Design review: a nanobody against a GNAT-family acetyltransferase from Bacillota

The target is an acetyltransferase of the GNAT family from Bacillota, and the sequence used here may be a single domain of it. Enzymes of this family transfer an acetyl group from acetyl-coenzyme A to their substrates.

Target sequence: MNIQQWNTSLLAHESFVAVEGNKIVGFGDIDKTGYLDRLYVHKDAQGKGIATALCEKLENAVATTEIVTHASITAKPFFEKRGYVMLKEQQVFRKGIALTNYIMEKKK

The site is a patch of strands and loops on the target. The strands supply Gln4, Val17, Val19, the run from Lys23 to Phe27, Arg38, Tyr40 and Val41; the loops supply Trp6, Thr8, Ser9, Leu10, Leu11, Asn22 and His42. Much of this surface is greasy or aromatic, with polar and charged groups among the hydrophobic ones.

The binder is a nanobody, a single antibody domain that recognizes its target mainly through three loops, CDR1, CDR2 and CDR3. Its residues are numbered sequentially along the chain, not by an antibody scheme.

Starting binder sequence: QVQLVESGGGLVQAGGSLRLSCAASGYNFDNSIIGWFRQAPGKEREGVAAMIEVFGLPLYADSVKGRFTISRDKGKNTVYLQMDSLKPEDTATYYCAAREPGDLSPRFAQWGQGTQVTVSS

In silico complex, binder last:
């Protein structure tokens, strides 16, 4: 597994891809305010520590004292293990459907 | 030999639409990051949209979010940029570019020649 920085200065985010062999197996990005926006792992590559490795790069790519993310119910335990704490449960509406997510924060 | 060729630019009135195409030869988009960039005279080139092909994940600059859509025709090795609700500020030369995994360069390695988009008031 190789974590590569994808230079997204043109899109105003710090972004990283995870590569295994010649395949992209993960992607994540973070903005300069410390908002961890996206974290994707290929379904065939889950359980290999890819999300952890991406988060390490993303968290270290910004100078902020805290990192914030909006975690799904499924992702919440992952972020708790990484030292994030839940600040708030909220509802997000997508195409008229209410989805629960959690505002979570890690202090560096 | 890799070539990326943009087409579909032109002159359009504000509020109008255009669809740009990026056709590839000698290049397979399936395991790549494909980007659309633009440059207006006297300005730096800026990112507009990108696609992370393996996830089907589109990314957009804030200035175009909700108006532009990046997509791919899997059968034609072609990437599209649908541009709706065009504004005079969108006037620029538009370029497509691609970056393969394992490339240690921070820049996109393959670039097209550009297609002009002009949006009149």
């Amino acid at each position: 597994m190789n974590i590569q920085q994808w230079n997204t200065s043109l899109l105003a985010h710090e972004s990283f891809v995870a590569v295994e062999g010649n395949k992209i197996v993960g992607f994540g990005d973070i903005d300069k305010t410390g908002y961890l926006d996206r974290l994707y792992v290929h379904k065939d590559a889950q359980g290999k520590g890819i999300a952890t490795a991406l988060c390490e790069k993303l968290e270290n790519a910004v100078a902020t004292t805290e990192i914030v993310t909006h975690a799904s119910i499924t992702a919440k335990p992952f972020f708790e293990k990484r030292g994030y704490v839940m600040l708030k449960e909220q509802q997000v509406f997508r195409k008229g459907i209410a989805l629960t997510n959690y505002i979570m924060e890690k202090k560096k | 030999q890799v070539q990326l060729v943009e087409s579909g630019g032109g002159l359009v009135q504000a509020g109008g639409s255009l669809r740009l195409s990026c056709a590839a030869s000698g290049y397979n988009f399936d395991n790549s990051i494909i980007g659309w960039f633009r440059q207006a005279p006297g300005k730096e080139r800026e990112g507009v949209a990108a696609m992370i092909e393996v996830f089907g994940l589109p990314l957009y600059a804030d200035s175009v979010k909700g108006r532009f859509t990046i997509s791919r025709d899997k059968g034609k090795n072609t990437v599209y940029l649908q541009m709706d609700s065009l504004k005079p500020e969108d006037t620029a030369t538009y370029y497509c570019a691609a970056r393969e995994p394992g490339d240690l360069s921070p820049r996109f390695a393959q670039w097209g020649q550009g297609t002009q988009v002009t949006v009149s008031s």

Everything below is computed, not measured: the structures are models, and each verdict comes from how a structure prediction model rates the interface, not from an assay. Whether any of these designs really binds is unknown.

In the starting model, CDR2 covers the target's strands. Binder Ile52 sits against target Phe27, Val54 against Ile24, and Leu59 against Leu11, Phe27 and Arg38. Phe55 spans Val25 to Phe27 and Tyr40 to His42, while Leu57 lies on Phe27, Arg38 and Tyr40. In CDR1, the Asn31 side chain hydrogen-bonds to the backbone of Asn22, and Ile33 packs against Trp6. In CDR3, Arg99 and Phe108 also contact Trp6, and Pro101 rests on Val19 and Ile24. Framework residue Phe37 touches Leu10. This design is the first baseline.

The first variant carries Ile52→Val + Phe55→Tyr + Leu59→Asn, all in CDR2. It is expected to reduce affinity strongly, so the baseline stays. In the baseline these three side chains cover Phe27 and its neighbors. The variant's placement on the target is not reliable enough to read new contacts from. One plausible reason is that asparagine puts a polar group where leucine meets a mostly greasy surface, but the three mutations are not separated here.

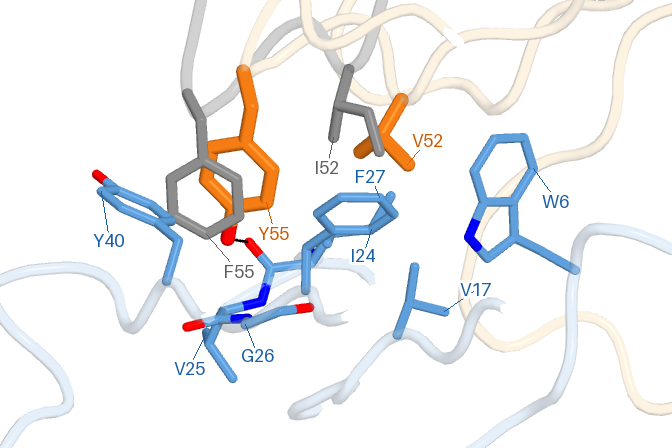
Ile52→Val and Phe55→Tyr near target residues Trp6, Ile24, Phe27 and Tyr40, with old side chains in gray, new ones in orange and the target's in blue. In every panel, a dashed line is a polar contact in that particular model; a bond that most other predictions lack is treated as absent in the text.

The next variant combines Ser32→Pro in CDR1 with Pro106→Lys + Phe108→Leu in CDR3. It is expected to reduce affinity, and the baseline is unchanged. Residue 32 has no lasting target contact before or after. Pro106 only grazes Asn7, and Lys106 loses even that. The clearer change is at 108, where phenylalanine packs on Trp6 and leucine does not. Losing that aromatic contact may contribute. Elsewhere, Val54 picks up His42 while Phe55 lets go of Val25.

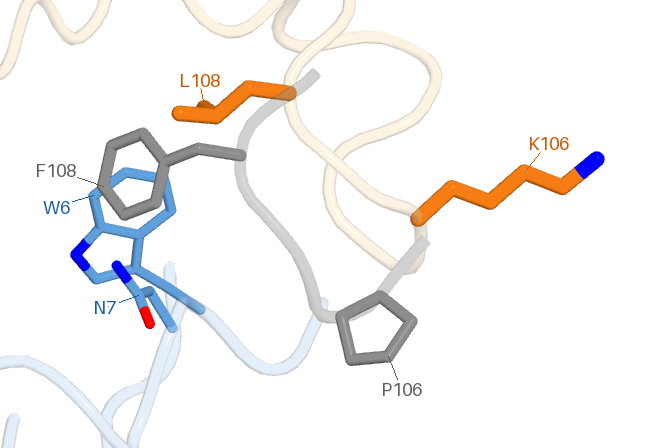
Pro106→Lys and Phe108→Leu, shown with target residues Trp6 and Asn7.

Ile33→Met + Arg99→Leu + Pro101→Glu changes one CDR1 residue and two in CDR3. This variant, too, is expected to reduce affinity relative to the baseline, which is kept. Met33 still packs on Trp6, as isoleucine does. Leu99 keeps only a faint touch on Trp6, and Glu101 loses the contacts that Pro101 makes with Val19 and Ile24. A charged side chain is a poor substitute on those two greasy residues, which may be part of the cause. New packing by Leu104 on Val19 and by Pro106 on Trp6 does not make up the difference.

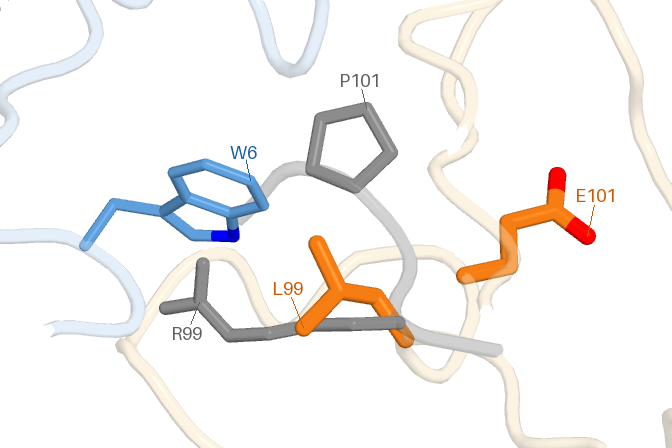
Arg99→Leu and Pro101→Glu near target Trp6, with the old binder laid onto the new pose.

Leu59→Asp is a single mutation in CDR2. It is expected to reduce affinity strongly, and the baseline remains as it was. Leu59 packs on Leu11, Phe27 and the side chain of Arg38. With aspartate there, the model no longer settles on a dependable binding arrangement. The likely reason is that a negative charge replaces a greasy side chain against Leu11 and Phe27; the nearby positive charge of Arg38 is evidently not enough to compensate in the prediction.

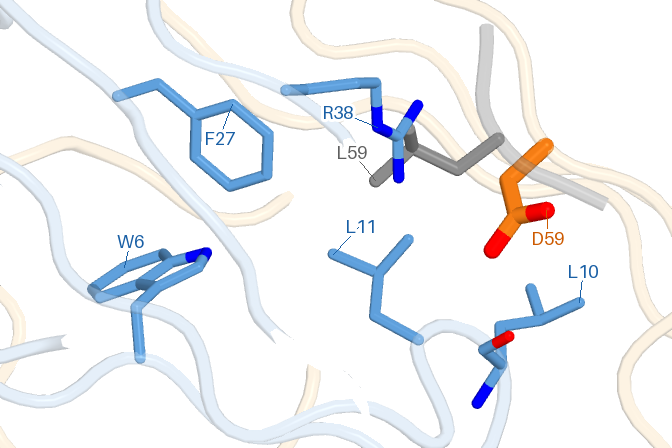
Leu59→Asp, with target residues Trp6, Leu10, Leu11, Phe27 and Arg38.

The variant Asn31→Ser + Ile33→Phe + Pro106→His is expected to reduce affinity, so nothing is carried forward. Ser31 has only a marginal contact with Asn22, where the asparagine side chain hydrogen-bonds to that residue's backbone. Phe33 still packs on Trp6. His106 grazes Gln5 instead of Asn7. Pro101, although not mutated, loses Val19 and Ile24, and Phe55 loses Val25, while Val54 gains His42. Serine's shorter side chain may account for the lost hydrogen bond, but the set does not show which mutation matters most.

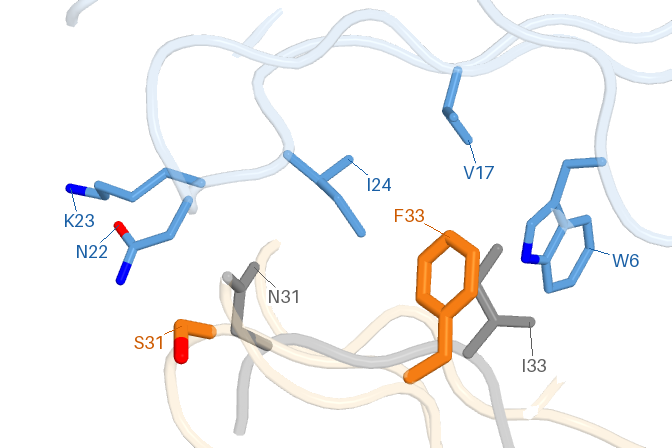
Asn31→Ser and Ile33→Phe beside target residues Trp6, Val17, Asn22, Lys23 and Ile24.

Pro101→Ala + Gly102→Ser + Pro106→Leu places three mutations in CDR3. This variant is expected to enhance affinity, and it becomes the new baseline with all three carried forward. Ala101 gives up Val19 and Ile24 for a slight touch on Asn22, and Ser102 also brushes Asn22. Leu106 makes the larger gain, packing on Trp6 and Val17 where proline barely reaches Asn7. A flexible, greasy leucine suits those two residues, which is a reasonable but unisolated explanation. In addition, the backbone of Gly47 now hydrogen-bonds to Ser9, Val54 reaches His42, and Phe37 leaves Leu10.

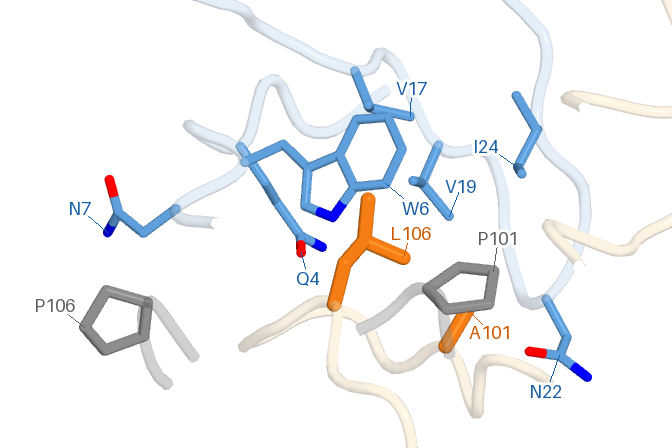
Pro101→Ala and Pro106→Leu among target residues Trp6, Asn7, Val17, Val19, Asn22 and Ile24.

On this baseline, Ile52→Ser is a single mutation in the middle of CDR2. It is expected to reduce affinity strongly and is not kept. Ile52 now packs on both Trp6 and Phe27. For the serine version, the model offers no placement firm enough to interpret. Serine is smaller and more polar, so it probably cannot replace isoleucine's greasy contact with those two aromatic residues.

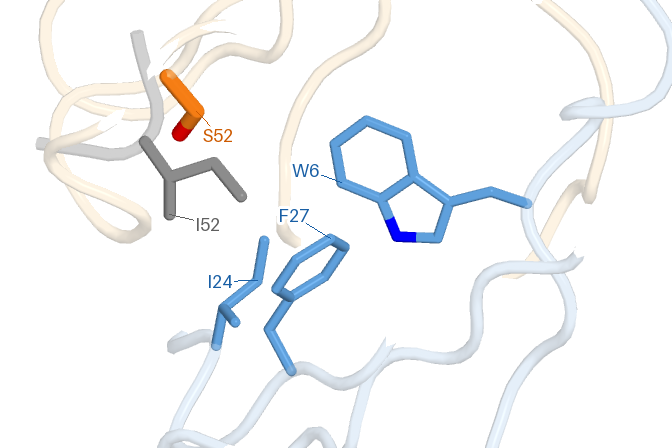
Ile52→Ser, drawn with target residues Trp6, Ile24 and Phe27.

Phe108→Val changes the end of CDR3 on its own. It is expected to reduce affinity, and the baseline holds. Phe108 packs on Trp6; Val108 has no lasting contact with the target. Valine is smaller and lacks the aromatic ring, the probable reason that contact disappears. The change is also felt nearby: Ala101 gains Ile24, but Val54 loses His42 and Leu106 loses Val17.

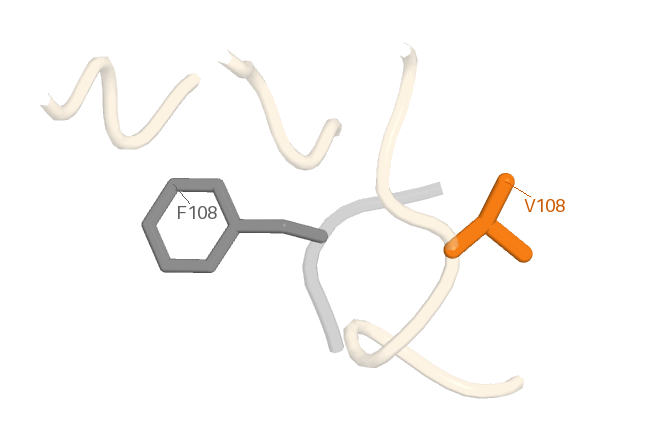
Phe108→Val with the old binder laid onto the new pose; no target residue is close enough to be drawn.

Leu104→Ser is another single mutation in CDR3. It is expected to enhance affinity, so Ser104 joins the baseline. Leu104 only skims Asn2 and Gln4, so little greasy contact is at stake. With serine, the binder's backbone at 104 hydrogen-bonds to Gln4. That bond does not come from the serine side chain itself; a small polar residue may simply suit this lightly packed position better than leucine.

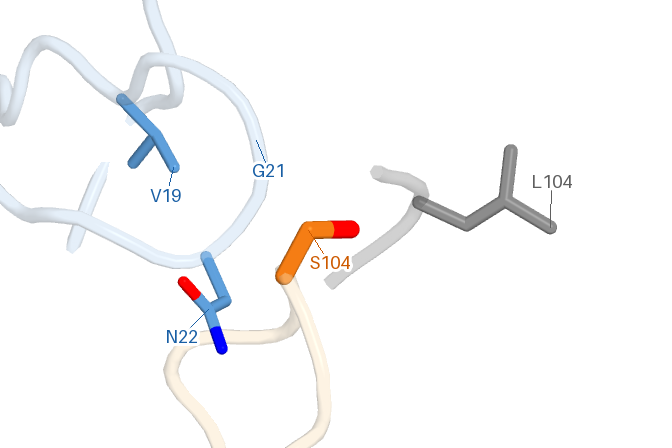
Leu104→Ser near target residues Val19, Gly21 and Asn22, with the old binder laid onto the new pose.

Leu106→Ser alters one of the residues already carried forward. It is expected to reduce affinity, and Leu106 stays. In the baseline this leucine packs on Gln4, Trp6 and Val17, whereas Ser106 has only a slight contact with Gln5. Serine is too small and polar to replace that packing, a likely cause of the loss. The rest of the interface shifts as well. Gly47 loses its backbone hydrogen bond to Ser9, and Arg99 trades its hydrogen bond to the Asn22 backbone and its packing on Ile24 for a hydrogen bond to Gln4. Ala50 gains Trp6 and Ala101 gains Lys23.

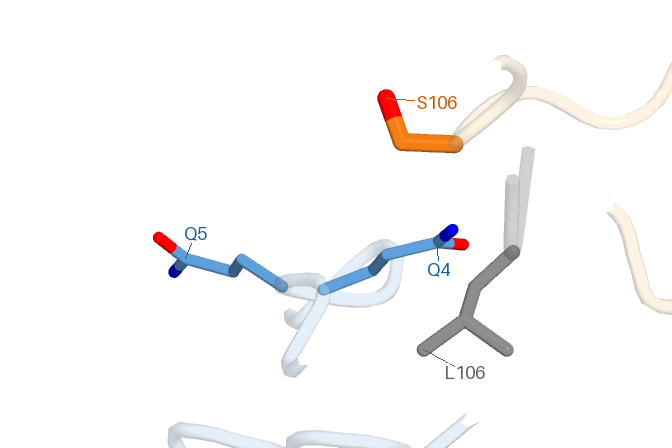
Leu106→Ser beside target residues Gln4 and Gln5, with the old binder laid onto the new pose.

Leu106→Pro restores the original residue at this position while leaving the other carried mutations in place. It is expected to reduce affinity, and the baseline does not change. Pro106 only skims Gln5 and Asn7, losing leucine's packing on Gln4, Trp6 and Val17. Proline's compact, rigid ring probably cannot cover the same surface. As with serine, the Gly47 bond to Ser9 is lost and Arg99 turns from Asn22 and Ile24 to Gln4, while Ala50 now packs on Leu10 and Ala101 on Lys23. Because this is a single reversal, it supports a contribution from Leu106 itself in the current design.

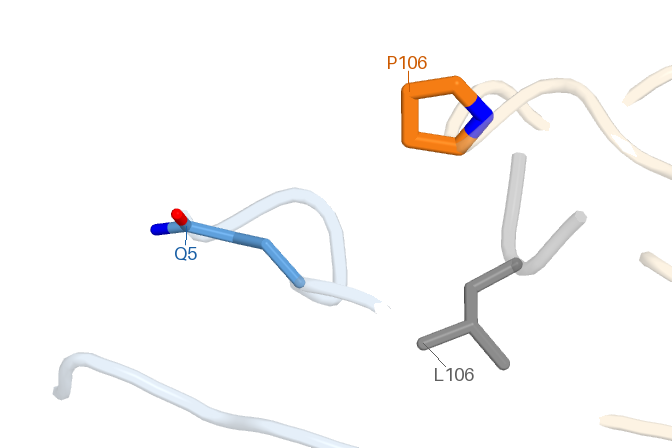
Leu106→Pro near target Gln5, with the old binder laid onto the new pose.

Ile33→Trp + Val54→Asp + Phe55→Ile spans CDR1 and CDR2. The variant is expected to reduce affinity strongly, leaving the baseline in place. Ile33 packs on Trp6 and Ile24, Val54 on Ile24 and His42, and Phe55 on a wide area from Gly26 to His42. The predicted placement of the variant is too uncertain to say what replaces these contacts. Aspartate's charge is an obvious mismatch for Ile24, but the combination does not show whether that mutation, or another, is responsible.

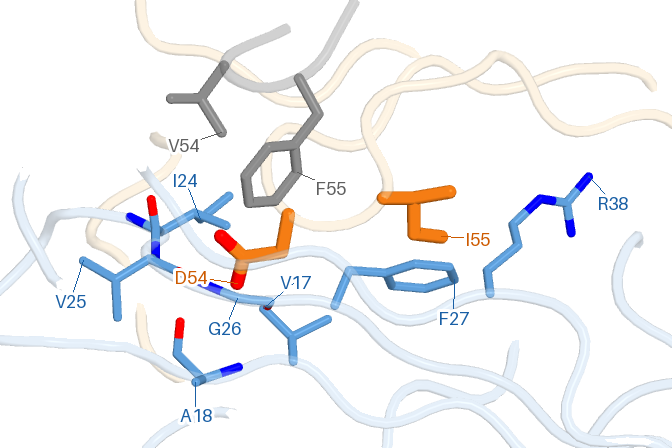
Val54→Asp and Phe55→Ile around target residues Ile24, Val25, Gly26 and Phe27, with the variant laid onto the earlier design's pose.

Arg99→Asp swaps a positive side chain for a negative one in CDR3. It is expected to reduce affinity and is set aside. The Arg99 side chain hydrogen-bonds to the Asn22 backbone and packs on Ile24. Asp99 hydrogen-bonds to Trp6 instead, Ala101 gains Ile24, and the backbone of Leu106 bonds to Gln4. The contacts alone do not settle why the result is worse; a negative charge being unfavorable at this spot is one possibility.

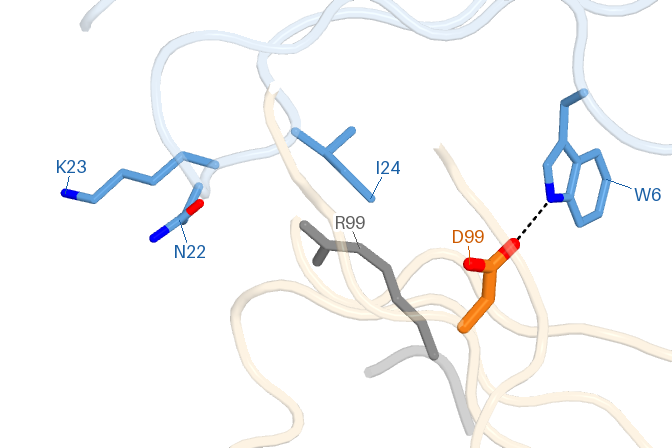
Arg99→Asp with target residues Trp6, Asn22, Lys23 and Ile24.

Ser102→Glu acts on a residue at the edge of the interface. It is expected to reduce affinity, and Ser102 is retained. Serine merely brushes Asn22, and glutamate has no steady contact at all. So small a contact change hardly explains the result. The larger, charged side chain finds no partner on the target in the model, which may count against it.

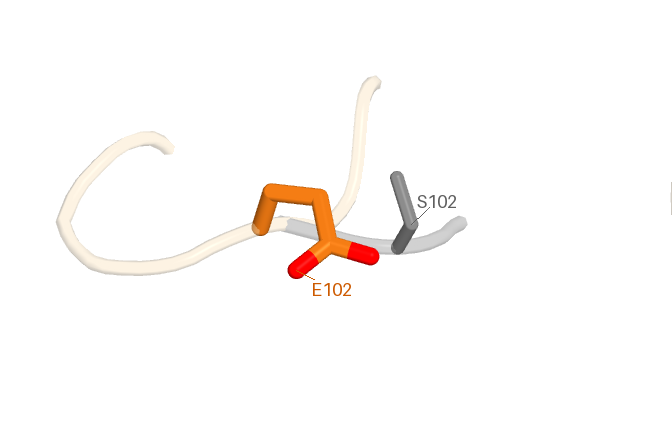
Ser102→Glu with the old binder laid onto the new pose; no target residue is near enough to be drawn.

Asn31→Phe + Ile52→Met + Leu57→Trp replaces three contact residues across CDR1 and CDR2. It is expected to reduce affinity strongly, so the baseline is kept. The Asn31 side chain hydrogen-bonds to the backbones of Asn22 and Ile24 and packs on Lys23; Ile52 covers Phe27; Leu57 covers Phe27, Arg38 and Tyr40. The variant has no trustworthy pose for comparison. Phenylalanine cannot make asparagine's side-chain hydrogen bonds, one likely cost, though the share of each mutation remains unknown.

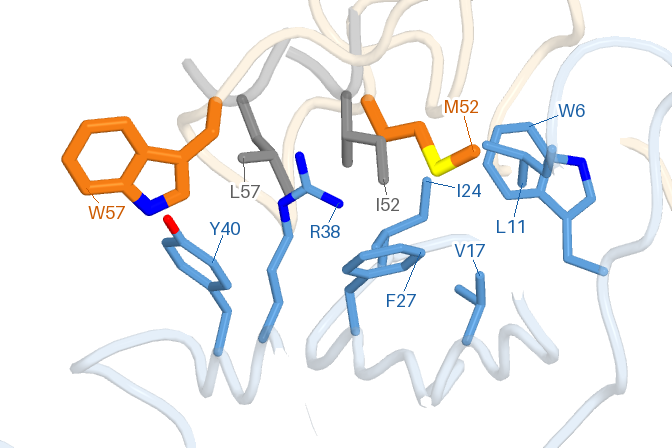
Ile52→Met and Leu57→Trp near target residues Trp6, Phe27, Arg38 and Tyr40, with the variant laid onto the earlier design's pose.

Leu59→Ala + Ala101→Met + Leu106→Lys joins one CDR2 mutation to two in CDR3. A strong reduction in affinity is expected, and none of the three is adopted. Leu59 now packs on Trp6, Leu11, Phe27 and Arg38, and Leu106 on Gln4, Trp6 and Val17; Ala101 only grazes Asn22. No replacement contacts can be read with confidence. Alanine is much smaller than leucine, and lysine brings a charge to a greasy contact, so either could contribute.

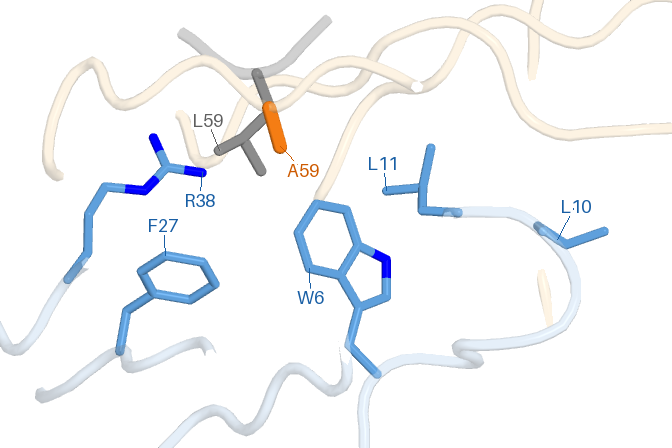
Leu59→Ala among target residues Trp6, Leu10, Leu11, Phe27 and Arg38.

Leu59→Gln returns to the same CDR2 position as a single mutation. It is expected to reduce affinity strongly, and leucine stays. Glutamine is close to leucine in size, yet the model loses a dependable pose. That points to polarity as the likely problem: an amide group is poorly suited to the greasy surroundings of Trp6, Leu11 and Phe27.

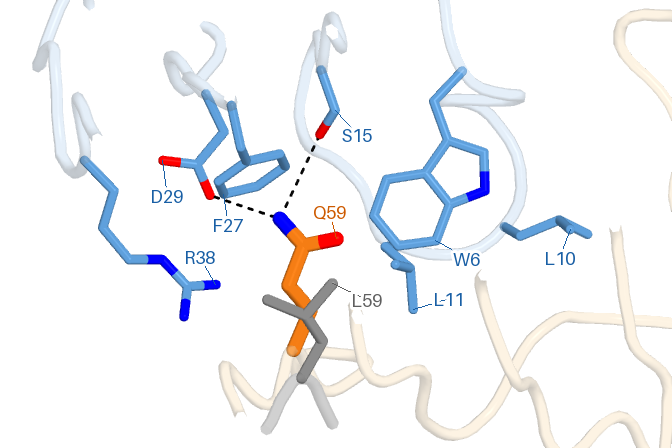
Leu59→Gln with target residues including Trp6, Leu11, Phe27, Asp29 and Arg38.

Phe55→His + Arg99→Tyr + Asp103→Gly mixes a central CDR2 residue with two from CDR3. The variant is expected to reduce affinity strongly, so the baseline stands. Phe55 packs on Gly26, Phe27, Tyr40, Val41 and His42, Arg99 holds Asn22 and Ile24, and Asp103 barely meets Asn22. Again, the new arrangement is not predicted with confidence. Histidine is aromatic but more polar than phenylalanine, which may weaken the central contact, though the result cannot be assigned to it alone.

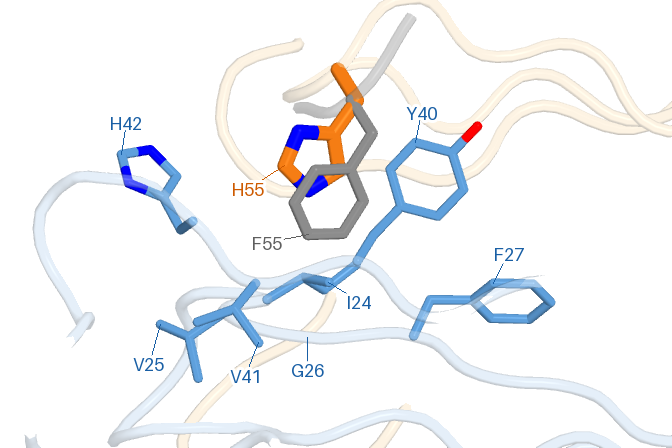
Phe55→His near target residues Val25, Phe27, Tyr40, Val41 and His42, with the variant laid onto the earlier design's pose.

Asn31→Asp + Arg99→Ala + Glu100→Leu changes CDR1 and the start of CDR3. It is expected to enhance affinity, and all three mutations enter the baseline. Asp31 forms a salt bridge with Lys23, replacing asparagine's hydrogen bonds to the Asn22 and Ile24 backbones. Ala99 gives up arginine's contacts, and residue 100 touches nothing steadily before or after. Meanwhile, Ala101 packs on Asn22 and Lys23, and the backbone of Leu106 bonds to Trp6. The pairing of opposite charges at 31 is an attractive explanation, but the three mutations are not separated.

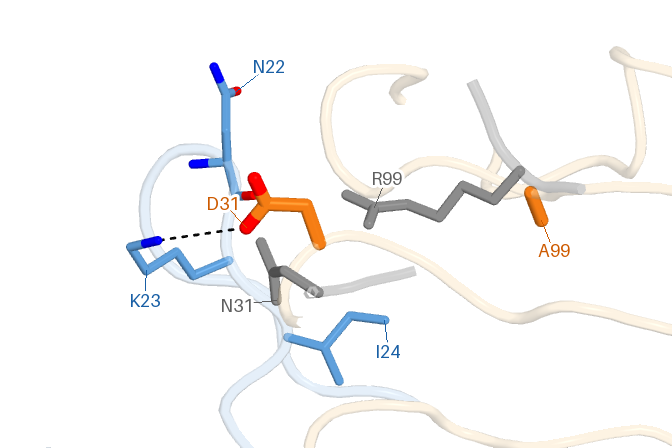
Asn31→Asp and Arg99→Ala beside target residues Asn22, Lys23 and Ile24.

That variant is the best design overall. It differs from the start by Asn31→Asp, Arg99→Ala, Glu100→Leu, Pro101→Ala, Gly102→Ser, Leu104→Ser and Pro106→Leu, and together these are expected to enhance affinity by a large margin. Its pose is predicted with confidence.

Final binder sequence: QVQLVESGGGLVQAGGSLRLSCAASGYNFDDSIIGWFRQAPGKEREGVAAMIEVFGLPLYADSVKGRFTISRDKGKNTVYLQMDSLKPEDTATYYCAAALASDSSLRFAQWGQGTQVTVSS

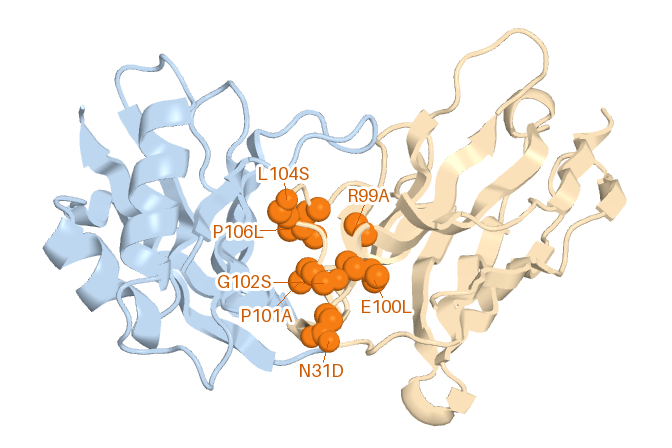
The final complex, with the target in pale blue, the binder in pale orange and the side chains that differ from the start as orange spheres.

For this target, the predictions favor keeping a greasy CDR2 against the strands. Leu59 has the strongest support: aspartate and glutamine each fail alone, and asparagine and alanine fail within combinations. Position 52 favors isoleucine; serine alone is strongly unfavorable, while valine and methionine appear only in losing combinations. Phe55, Leu57 and Val54 also make broad or greasy contacts in the final model. Their replacements are never isolated, so keeping them is the cautious choice, not a proven requirement.

Around Trp6, the predictions favor Phe108, since valine alone loses the contact and leucine loses it in a combination. They also favor Leu106, with serine and proline each worse alone. Ile33 belongs to the same greasy area, but methionine, phenylalanine and tryptophan there are tried only alongside other mutations.

At the edge near Asn22 and Lys23, a negative side chain at 31 looks promising because it can pair with Lys23, though its benefit is not isolated. Small residues suit 101, 102 and 104 in the final design; of these, only serine at 104 is supported by a favorable single mutation. Arginine at 99 appears dispensable, since alanine is accepted there as part of a set, but aspartate is unfavorable. What to avoid, then, is polar or charged groups in the greasy center, small side chains where 52, 106 and 108 need reach, and negative charge at 99 or 102.